The surface that this nanobody covered was made of a helix, a neighboring strand with an exposed backbone edge, and the end of the target chain. It belonged to the S4 RNA-binding domain of small ribosomal subunit protein uS4 from Campylobacter jejuni subsp. doylei. All structures and outcomes came from computational prediction, and none was measured in a laboratory.

Target sequence: QRLDNVVYRMGFATTRRFARQLVTHGHVLVNGKRVDIPSFRVEAGAKIEIIEKSKNNPQITRAIEL

Starting nanobody: QVQLVESGGGVVQPGRSLRLSCAASGFTFIDSYMGWYRQAPGKQRELVASILIRGDITYYADSVKGRFTISRDNSKNTMYLQMNSLKPEDTAVYYCAKSVRGGGYGRPDVWGQGTQVTVSS

Predicted complex (target, then binder):
Amino acid sequence: QRLDNVVYRMGFATTRRFARQLVTHGHVLVNGKRVDIPSFRVEAGAKIEIIEKSKNNPQITRAIEL
Amino acid sequence: QVQLVESGGGVVQPGRSLRLSCAASGFTFIDSYMGWYRQAPGKQRELVASILIRGDITYYADSVKGRFTISRDNSKNTMYLQMNSLKPEDTAVYYCAKSVRGGGYGRPDVWGQGTQVTVSS
């Protein structure tokens, strides 16, 4: 339910610490809006996005790849 | 035995639609993170869309946003990918996958057999 846990579970970060960092640094969108609060409660049906410039981060790239 | 079986692939013209299904068994579907991946000839397998089943929380790759919709039917333990406005560059083998382990959530460890989608005139 927490945004940082959602980011971790969906594989955008390989560690929970990095997932939290992605959120606090403003790299995550929830339903098109940037959310930088790790404890933000993600509602059912939400769409998660990672902002484009964060996709250049090797840790994000590795987490998305198989 | 954990098993994922894809269906719904085929050959279609550009602009048409297909609906893929992934029937799941052998695990607690509602608690799963699942996704659709695709691999075109000569390319690496890539994530297309994924879903945390319980909360219906979704992600889409930029290349398919607005055209593809991932969904699920918890009563049938089945995940779907509705693919609209298909383009030749969507041609690939499509796989459903699930993650069963902590530490690196989103890394699949169970895969279906794949279903071919070919978009050509």
């Amino acid at each position: 339910q927490r945004l940082d846990n959602v980011v971790y579970r969906m594989g955008f970060a390989t560690t929970r610490r990095f997932a939290r960092q992605l959120v606090t640094h403003g790299h995550v969108l929830v339903n098109g809006k940037r959310v930088d609060i790790p404890s933000f409660r993600v509602e059912a049906g939400a769409k998660i996005e990672i902002i484009e410039k964060s996709k250049n981060n090797p840790q994000i790239t590795r987490a998305i790849e198989l | 035995q954990v098993q994922l079986v894809e269906s719904g692939g085929g050959v279609v013209q550009p602009g048409r639609s297909l609906r893929l299904s992934c029937a799941a068994s052998g695990f607690t579907f509602i608690d799963s993170y699942m996704g659709w991946y695709r691999q075109a000839p000569g390319k690496q397998r890539e994530l297309v869309a994924s879903i945390l089943i319980r909360g219906d929380i979704t992600y889409y790759a930029d290349s398919v946003k607005g055209r593809f919709t991932i969904s699920r039917d918890n009563s049938k333990n089945t995940m779907y990918l509705q693919m609209n406005s298909l383009k030749p560059e969507d041609t690939a083998v499509y796989y459903c996958a699930k993650s069963v382990r902590g530490g690196g959530y989103g890394r699949p460890d169970v895969w279906g057999q794949g279903t071919q989608v070919t978009v050509s005139s």

Numbering is sequential along each chain and follows no antibody convention. In the starting design, binder L52 and I57 in CDR2 covered a largely nonpolar patch around target V6 and M10, while binder T58 formed backbone hydrogen bonds with target A46 and I48 on the strand. CDR1 and CDR3 reached the helix, and framework side chains gathered around target L66.

## Round 1: S99->G

The mutation S99->G left predicted binding about unchanged relative to the starting design. Neither serine nor glycine at this CDR3 position made steady contact with the target, so there was probably little to lose. The starting design remained the current lead.

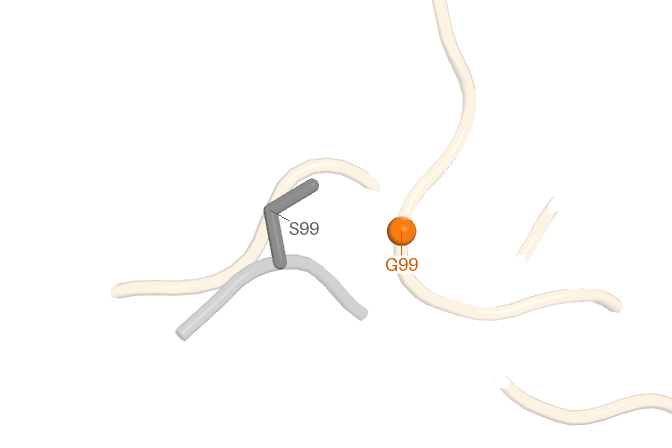
S99->G, with the old side chain in gray and the new in orange; target residues, blue in the close-ups, are too distant to appear here. Each close-up shows one of several predicted models, with close polar atoms joined by dashes; the description keeps to bonds found in a majority of the models.

## Round 2: I57->W

In short, I57->W was predicted to bind far worse. The CDR2 isoleucine had nestled against target V6, V42 and I48, whereas the tryptophan variant could not be placed reliably on the target. The large indole ring probably did not fit a space suited to a smaller aliphatic group. Isoleucine was retained.

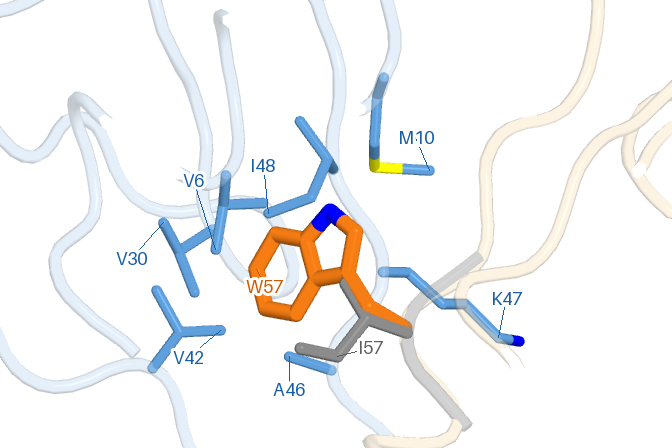
I57->W, laid onto the earlier pose, with target residues including V6, M10, V42 and I48.

## Round 3: S32->G and G106->R

Together, S32->G and G106->R appeared beneficial to predicted binding, and the variant became the current lead. In CDR1, S32 had lacked a steady partner, and G32 only grazed target R9. In CDR3, position 106 traded faint contact with target M10 and G11 for faint contact with L66.

The clearer changes lay elsewhere. Binder D31 gained a salt bridge to target R9, and binder Y105 settled against target T14, although binder Y33 lost its hydrogen bond to target M10 and binder D56 loosened from target G45. The benefit may have come from resettled loops, but neither mutation could be credited alone.

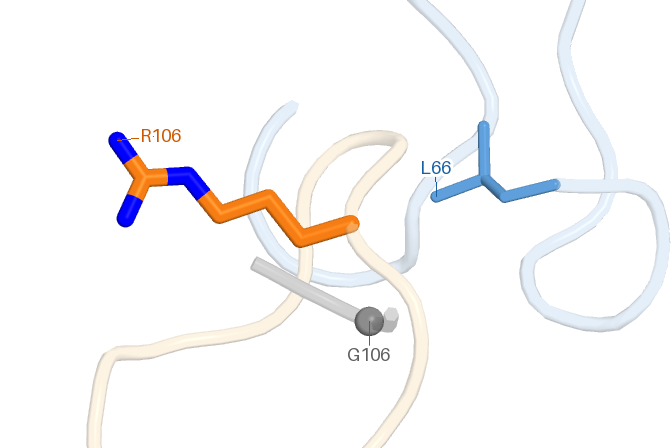
G106->R beside target L66, with the old binder laid onto the new pose.

## Round 4: G32->W

With G32->W, predicted binding was greatly weakened relative to the current lead. Glycine had brushed target R9, but tryptophan found no steady partner. Binder L52 also lost its packing against target V6, as did binder Y105 against target T14, suggesting that the added bulk disturbed neighboring loops. G32 stayed.

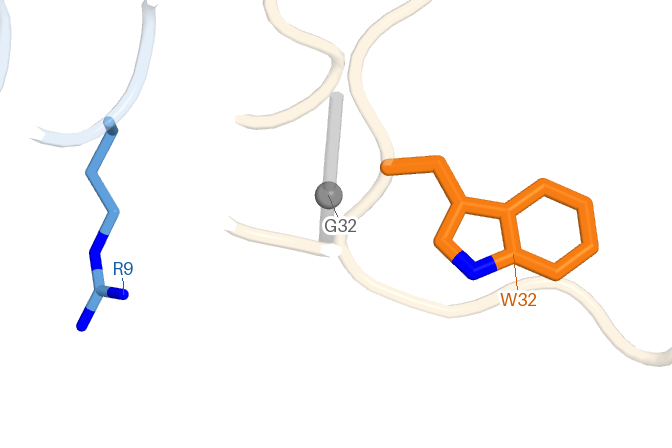
G32->W near target R9.

## Round 5: D31->W and G104->H

The forecast for D31->W with G104->H was much poorer binding. Binder D31 had formed a salt bridge with target R9, and binder G104 a backbone hydrogen bond with target Y8. The variant had no dependable bound arrangement and was discarded. Loss of the charge pair, crowding of CDR3 against the helix, or both could have been responsible.

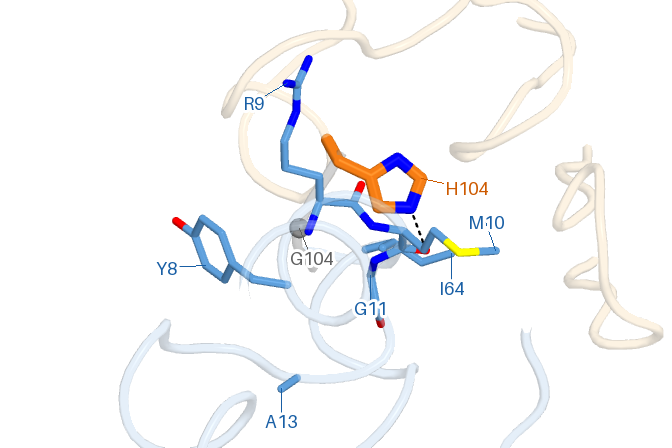
G104->H with target residues including Y8, R9, M10 and G11.

## Round 6: G103->A

G103->A appeared inconsequential for modelled binding. The CDR3 glycine had shared a backbone hydrogen bond with target R9, which alanine merely skimmed. That bond was apparently dispensable and a methyl group tolerable, but the mutation was not carried forward.

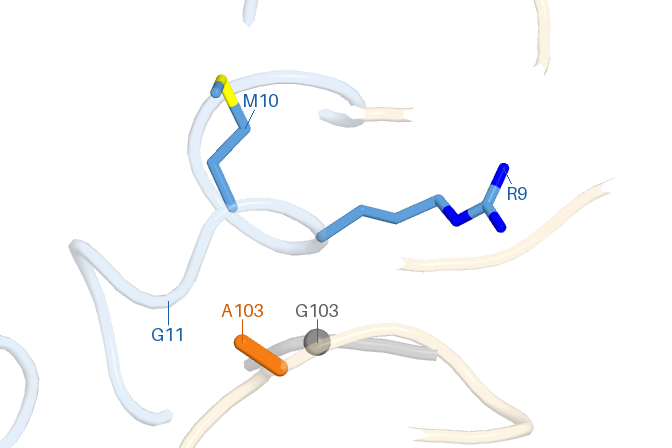
G103->A beside target R9, M10 and G11.

## Round 7: I57->M and G104->E

The pair I57->M and G104->E weakened computed binding relative to the current lead and was set aside. Methionine kept isoleucine's target partners, V6, V42 and I48. Glutamate at binder position 104 gave up the backbone hydrogen bond to target Y8 for a marginal contact, and binder Y105 left target T14. The visible losses lay in CDR3, although the more flexible methionine may also have carried a cost.

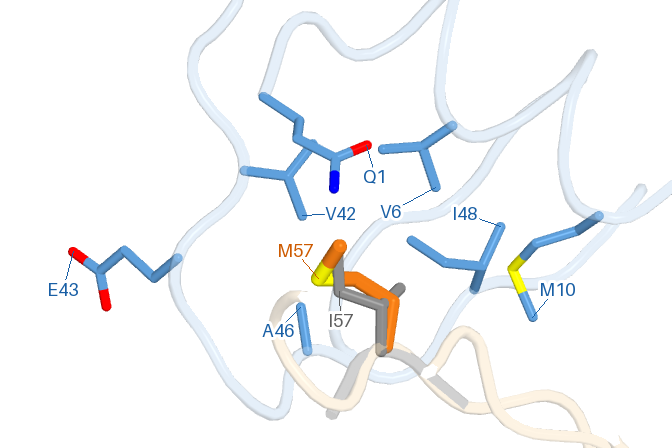
I57->M among target residues including V6, M10, V42 and I48.

## Round 8: L52->I and R107->Y

Put briefly, L52->I with R107->Y was expected to bind worse. Isoleucine lay against target V6, R9 and M10, as leucine had. In CDR3, R107 had rested on target L66, whereas tyrosine made no lasting contact, and binder R106 replaced Y105 against target T14. Either the lost L66 contact or the altered branching at binder position 52 might explain the decline. Neither mutation was kept.

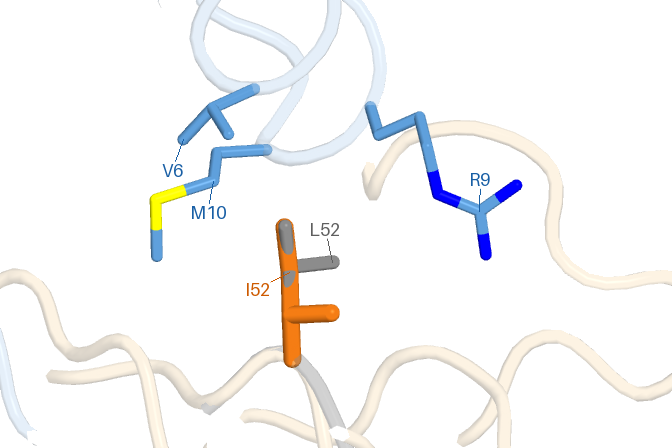
L52->I beside target V6, R9 and M10.

## Round 9: G55->E and D56->S

G55->E with D56->S appeared to benefit predicted binding, and both entered the current lead. In CDR2, E55 preserved glycine's backbone hydrogen bond to target G45 and added a salt bridge to target R9. Binder S56, like the aspartate before it, only brushed target G45 and A46.

In effect, the loop's negative charge moved by one position to where it could reach the arginine, a plausible source of the gain, although the mutations were not tested separately. Binder L47 also came to rest on target I64, while binder D62 drew near the similarly charged target E49.

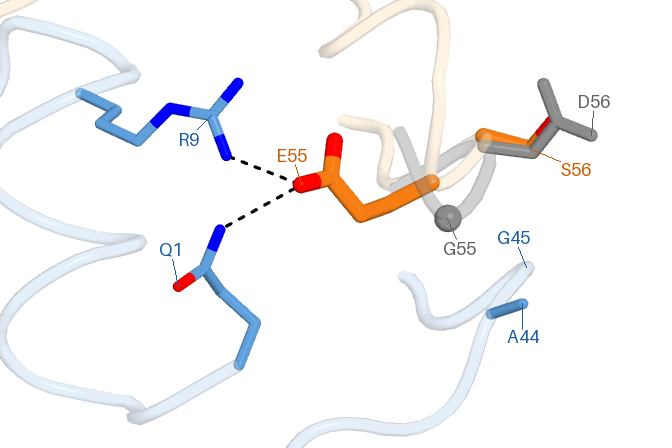
G55->E and D56->S with target Q1, R9, A44 and G45.

## Round 10: D31->F and G104->N

For D31->F with G104->N, predicted binding fell far below that of the current lead. Phenylalanine could not replace the salt bridge from binder D31 to target R9, and asparagine lost glycine's light contacts with target Y8, R9 and G11. Neither new residue engaged the target steadily, and binder L47 no longer packed against target I64. As in round 5, the two effects could not be separated, and both mutations were dropped.

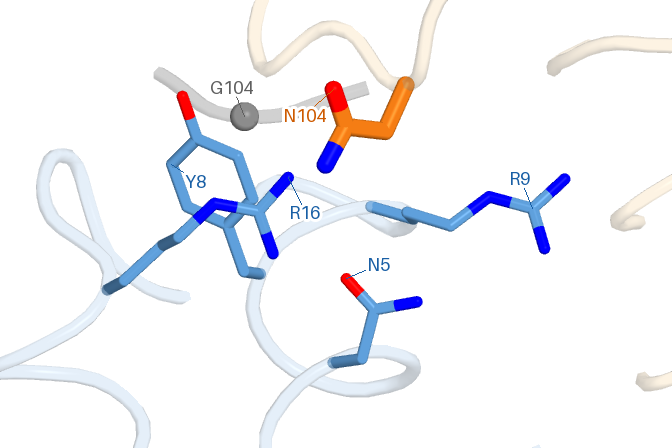
G104->N near target N5, Y8, R9 and R16, with the old binder laid onto the new pose.

## Round 11: S50->Y and Y105->R

The prediction for S50->Y with Y105->R was far worse binding. In CDR2, S50 had sat just within reach of target M10, while Y105 in CDR3 had leaned on target T14. No reliable complex emerged for the variant, and it was rejected. A ring at binder position 50 may have crowded the helix, and arginine may have been a poor substitute for the aromatic surface at 105.

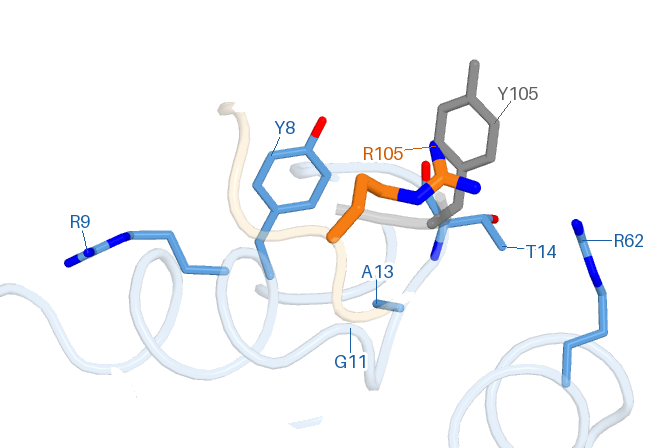
Y105->R, laid onto the earlier pose, with target residues including Y8, T14 and R62.

## Round 12: L52->D

L52->D appeared highly detrimental to modelled binding. Leucine had covered target R9 and M10, whereas the aspartate variant could not be positioned with confidence. An acid near an arginine might seem attractive, but this site probably needed nonpolar surface against the methionine and the arginine's hydrocarbon stem. Burying a carboxylate also costs it favorable contacts with water. Leucine stayed.

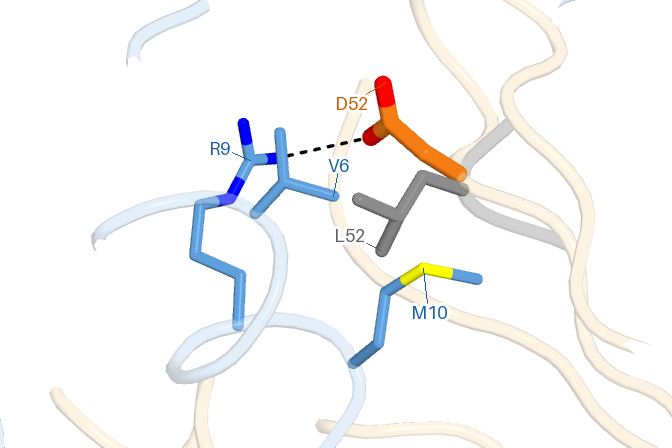
L52->D beside target V6, R9 and M10.

## Round 13: L52->F and T58->D

The mutations L52->F and T58->D sharply weakened predicted binding relative to the current lead. Binder L52 had lain against target R9 and M10, and binder T58 had paired with the backbone of target A46 and I48. The variant's placement was too uncertain to interpret. Phenylalanine may have been too large, or aspartate, generally a poor strand former, may have disrupted the pairing. Neither was retained.

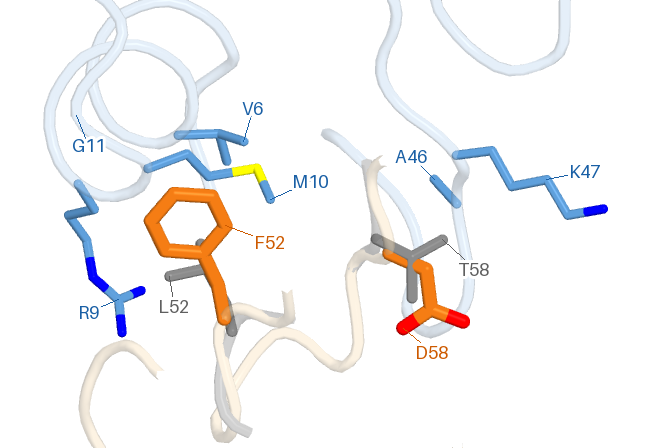
L52->F and T58->D, laid onto the earlier pose, with target residues including R9, M10, A46 and K47.

## Round 14: Y59->A

In short, Y59->A was predicted to bind better, and it joined the current lead. The CDR2 tyrosine had packed against target F12 alone, yet the smaller alanine met M10, F12 and I48. Binder L47 gained packing against target G11 and F12, and binder S50 formed a hydrogen bond to the backbone of target M10.

The ring had probably held the two surfaces apart. The closer fit seemed to outweigh the loss of binder D31's salt bridge to target R9 and of binder I57's contact with target I48. Binder D62 also moved away from the negative charge of target E49.

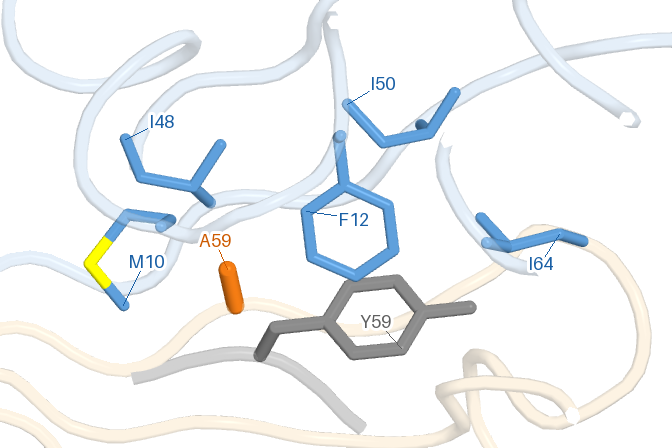
Y59->A among target M10, F12, I48, I50 and I64.

## Round 15: I57->A and A59->Y

I57->A with A59->Y appeared very harmful to computed binding and was not adopted. Isoleucine had fitted against target V6, M10 and V42, but alanine made only glancing contacts. The restored tyrosine again packed only against target F12, and the contacts that binder L47 and S50 had gained in round 14 disappeared, although binder D31 recovered its salt bridge. The variant probably combined an underfilled patch with a renewed obstruction.

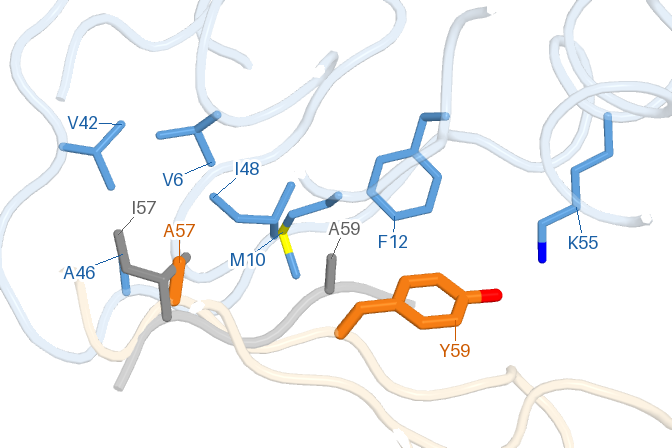
I57->A and A59->Y with target residues including V6, M10, F12, V42 and I48.

## Round 16: S50->R and G104->R

With S50->R and G104->R, predicted binding was much weaker than that of the current lead, which stayed in place. Binder R50 kept serine's hydrogen bond to the backbone of target M10, added one to G11 and packed against M10. Binder R104 grazed target Y8, where glycine had made no steady contact.

Farther along the interface, however, binder Y60 lost its packing against target E49, and binder D62 lost its backbone bond to target I50 and its packing against I51. The added bulk may have made local contacts at the expense of the fit along the strand.

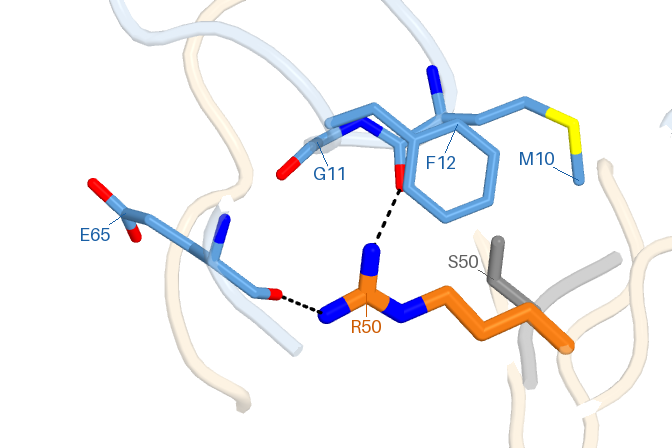
S50->R beside target M10, G11, F12 and E65.

## Round 17: S56->H and A59->Y

The forecast for S56->H with A59->Y was worse binding, and neither was kept. Histidine turned serine's light touch on target G45 into packing and a backbone hydrogen bond. Binder D31, L52 and I57 regained their interactions with target R9, V6 and I48, respectively. Tyrosine, however, gave up alanine's contacts with target M10 and I48, and the round 14 gains of binder L47 and S50 vanished again. Because that round had isolated position 59, tyrosine was the likelier cause.

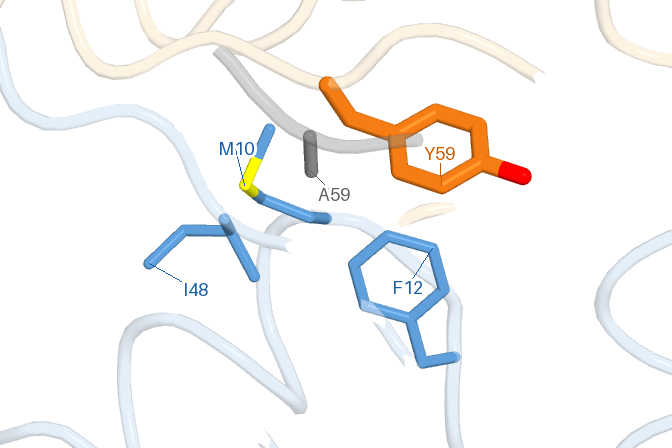
A59->Y beside target M10, F12 and I48.

## The resulting design

The best design overall came from round 14. It carried S32->G, G55->E, D56->S, Y59->A and G106->R, had a confidently modelled interface, and was predicted to bind far better than the starting nanobody.

Final sequence: QVQLVESGGGVVQPGRSLRLSCAASGFTFIDGYMGWYRQAPGKQRELVASILIRESITAYADSVKGRFTISRDNSKNTMYLQMNSLKPEDTAVYYCAKSVRGGGYRRPDVWGQGTQVTVSS

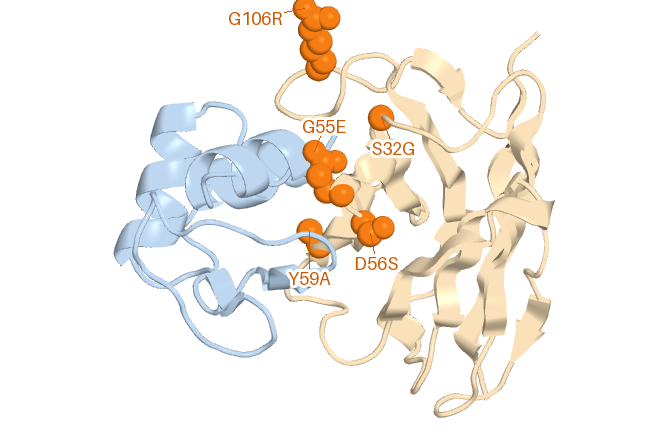
The whole final complex, with the target in pale blue, the binder in pale orange and the side chains that differ from the start as orange spheres.

Against this target, the predictions favored a close-fitting nonpolar center: medium aliphatic side chains at binder L52 and I57 over target V6, M10 and V42, and a small residue at binder position 59 against target M10, F12 and I48. Around it, binder T58, Y60 and D62 paired with the backbone of the target strand, and an acid at binder position 55 met target R9. Binder Y105 laid an aromatic ring against target Y8 and T14, while framework residues, including Y37, L47 and W111, covered the target from I64 to L66.

The predictions disfavored aspartate at binder position 52, tryptophan at 32 or 57, and tyrosine at 59. On the less direct evidence of paired mutations, they also favored keeping S50 and G104 small, retaining D31 and leaving I57 untrimmed. Extra local contacts were best avoided when they cost the close fit against the helix or the backbone pairing along the strand.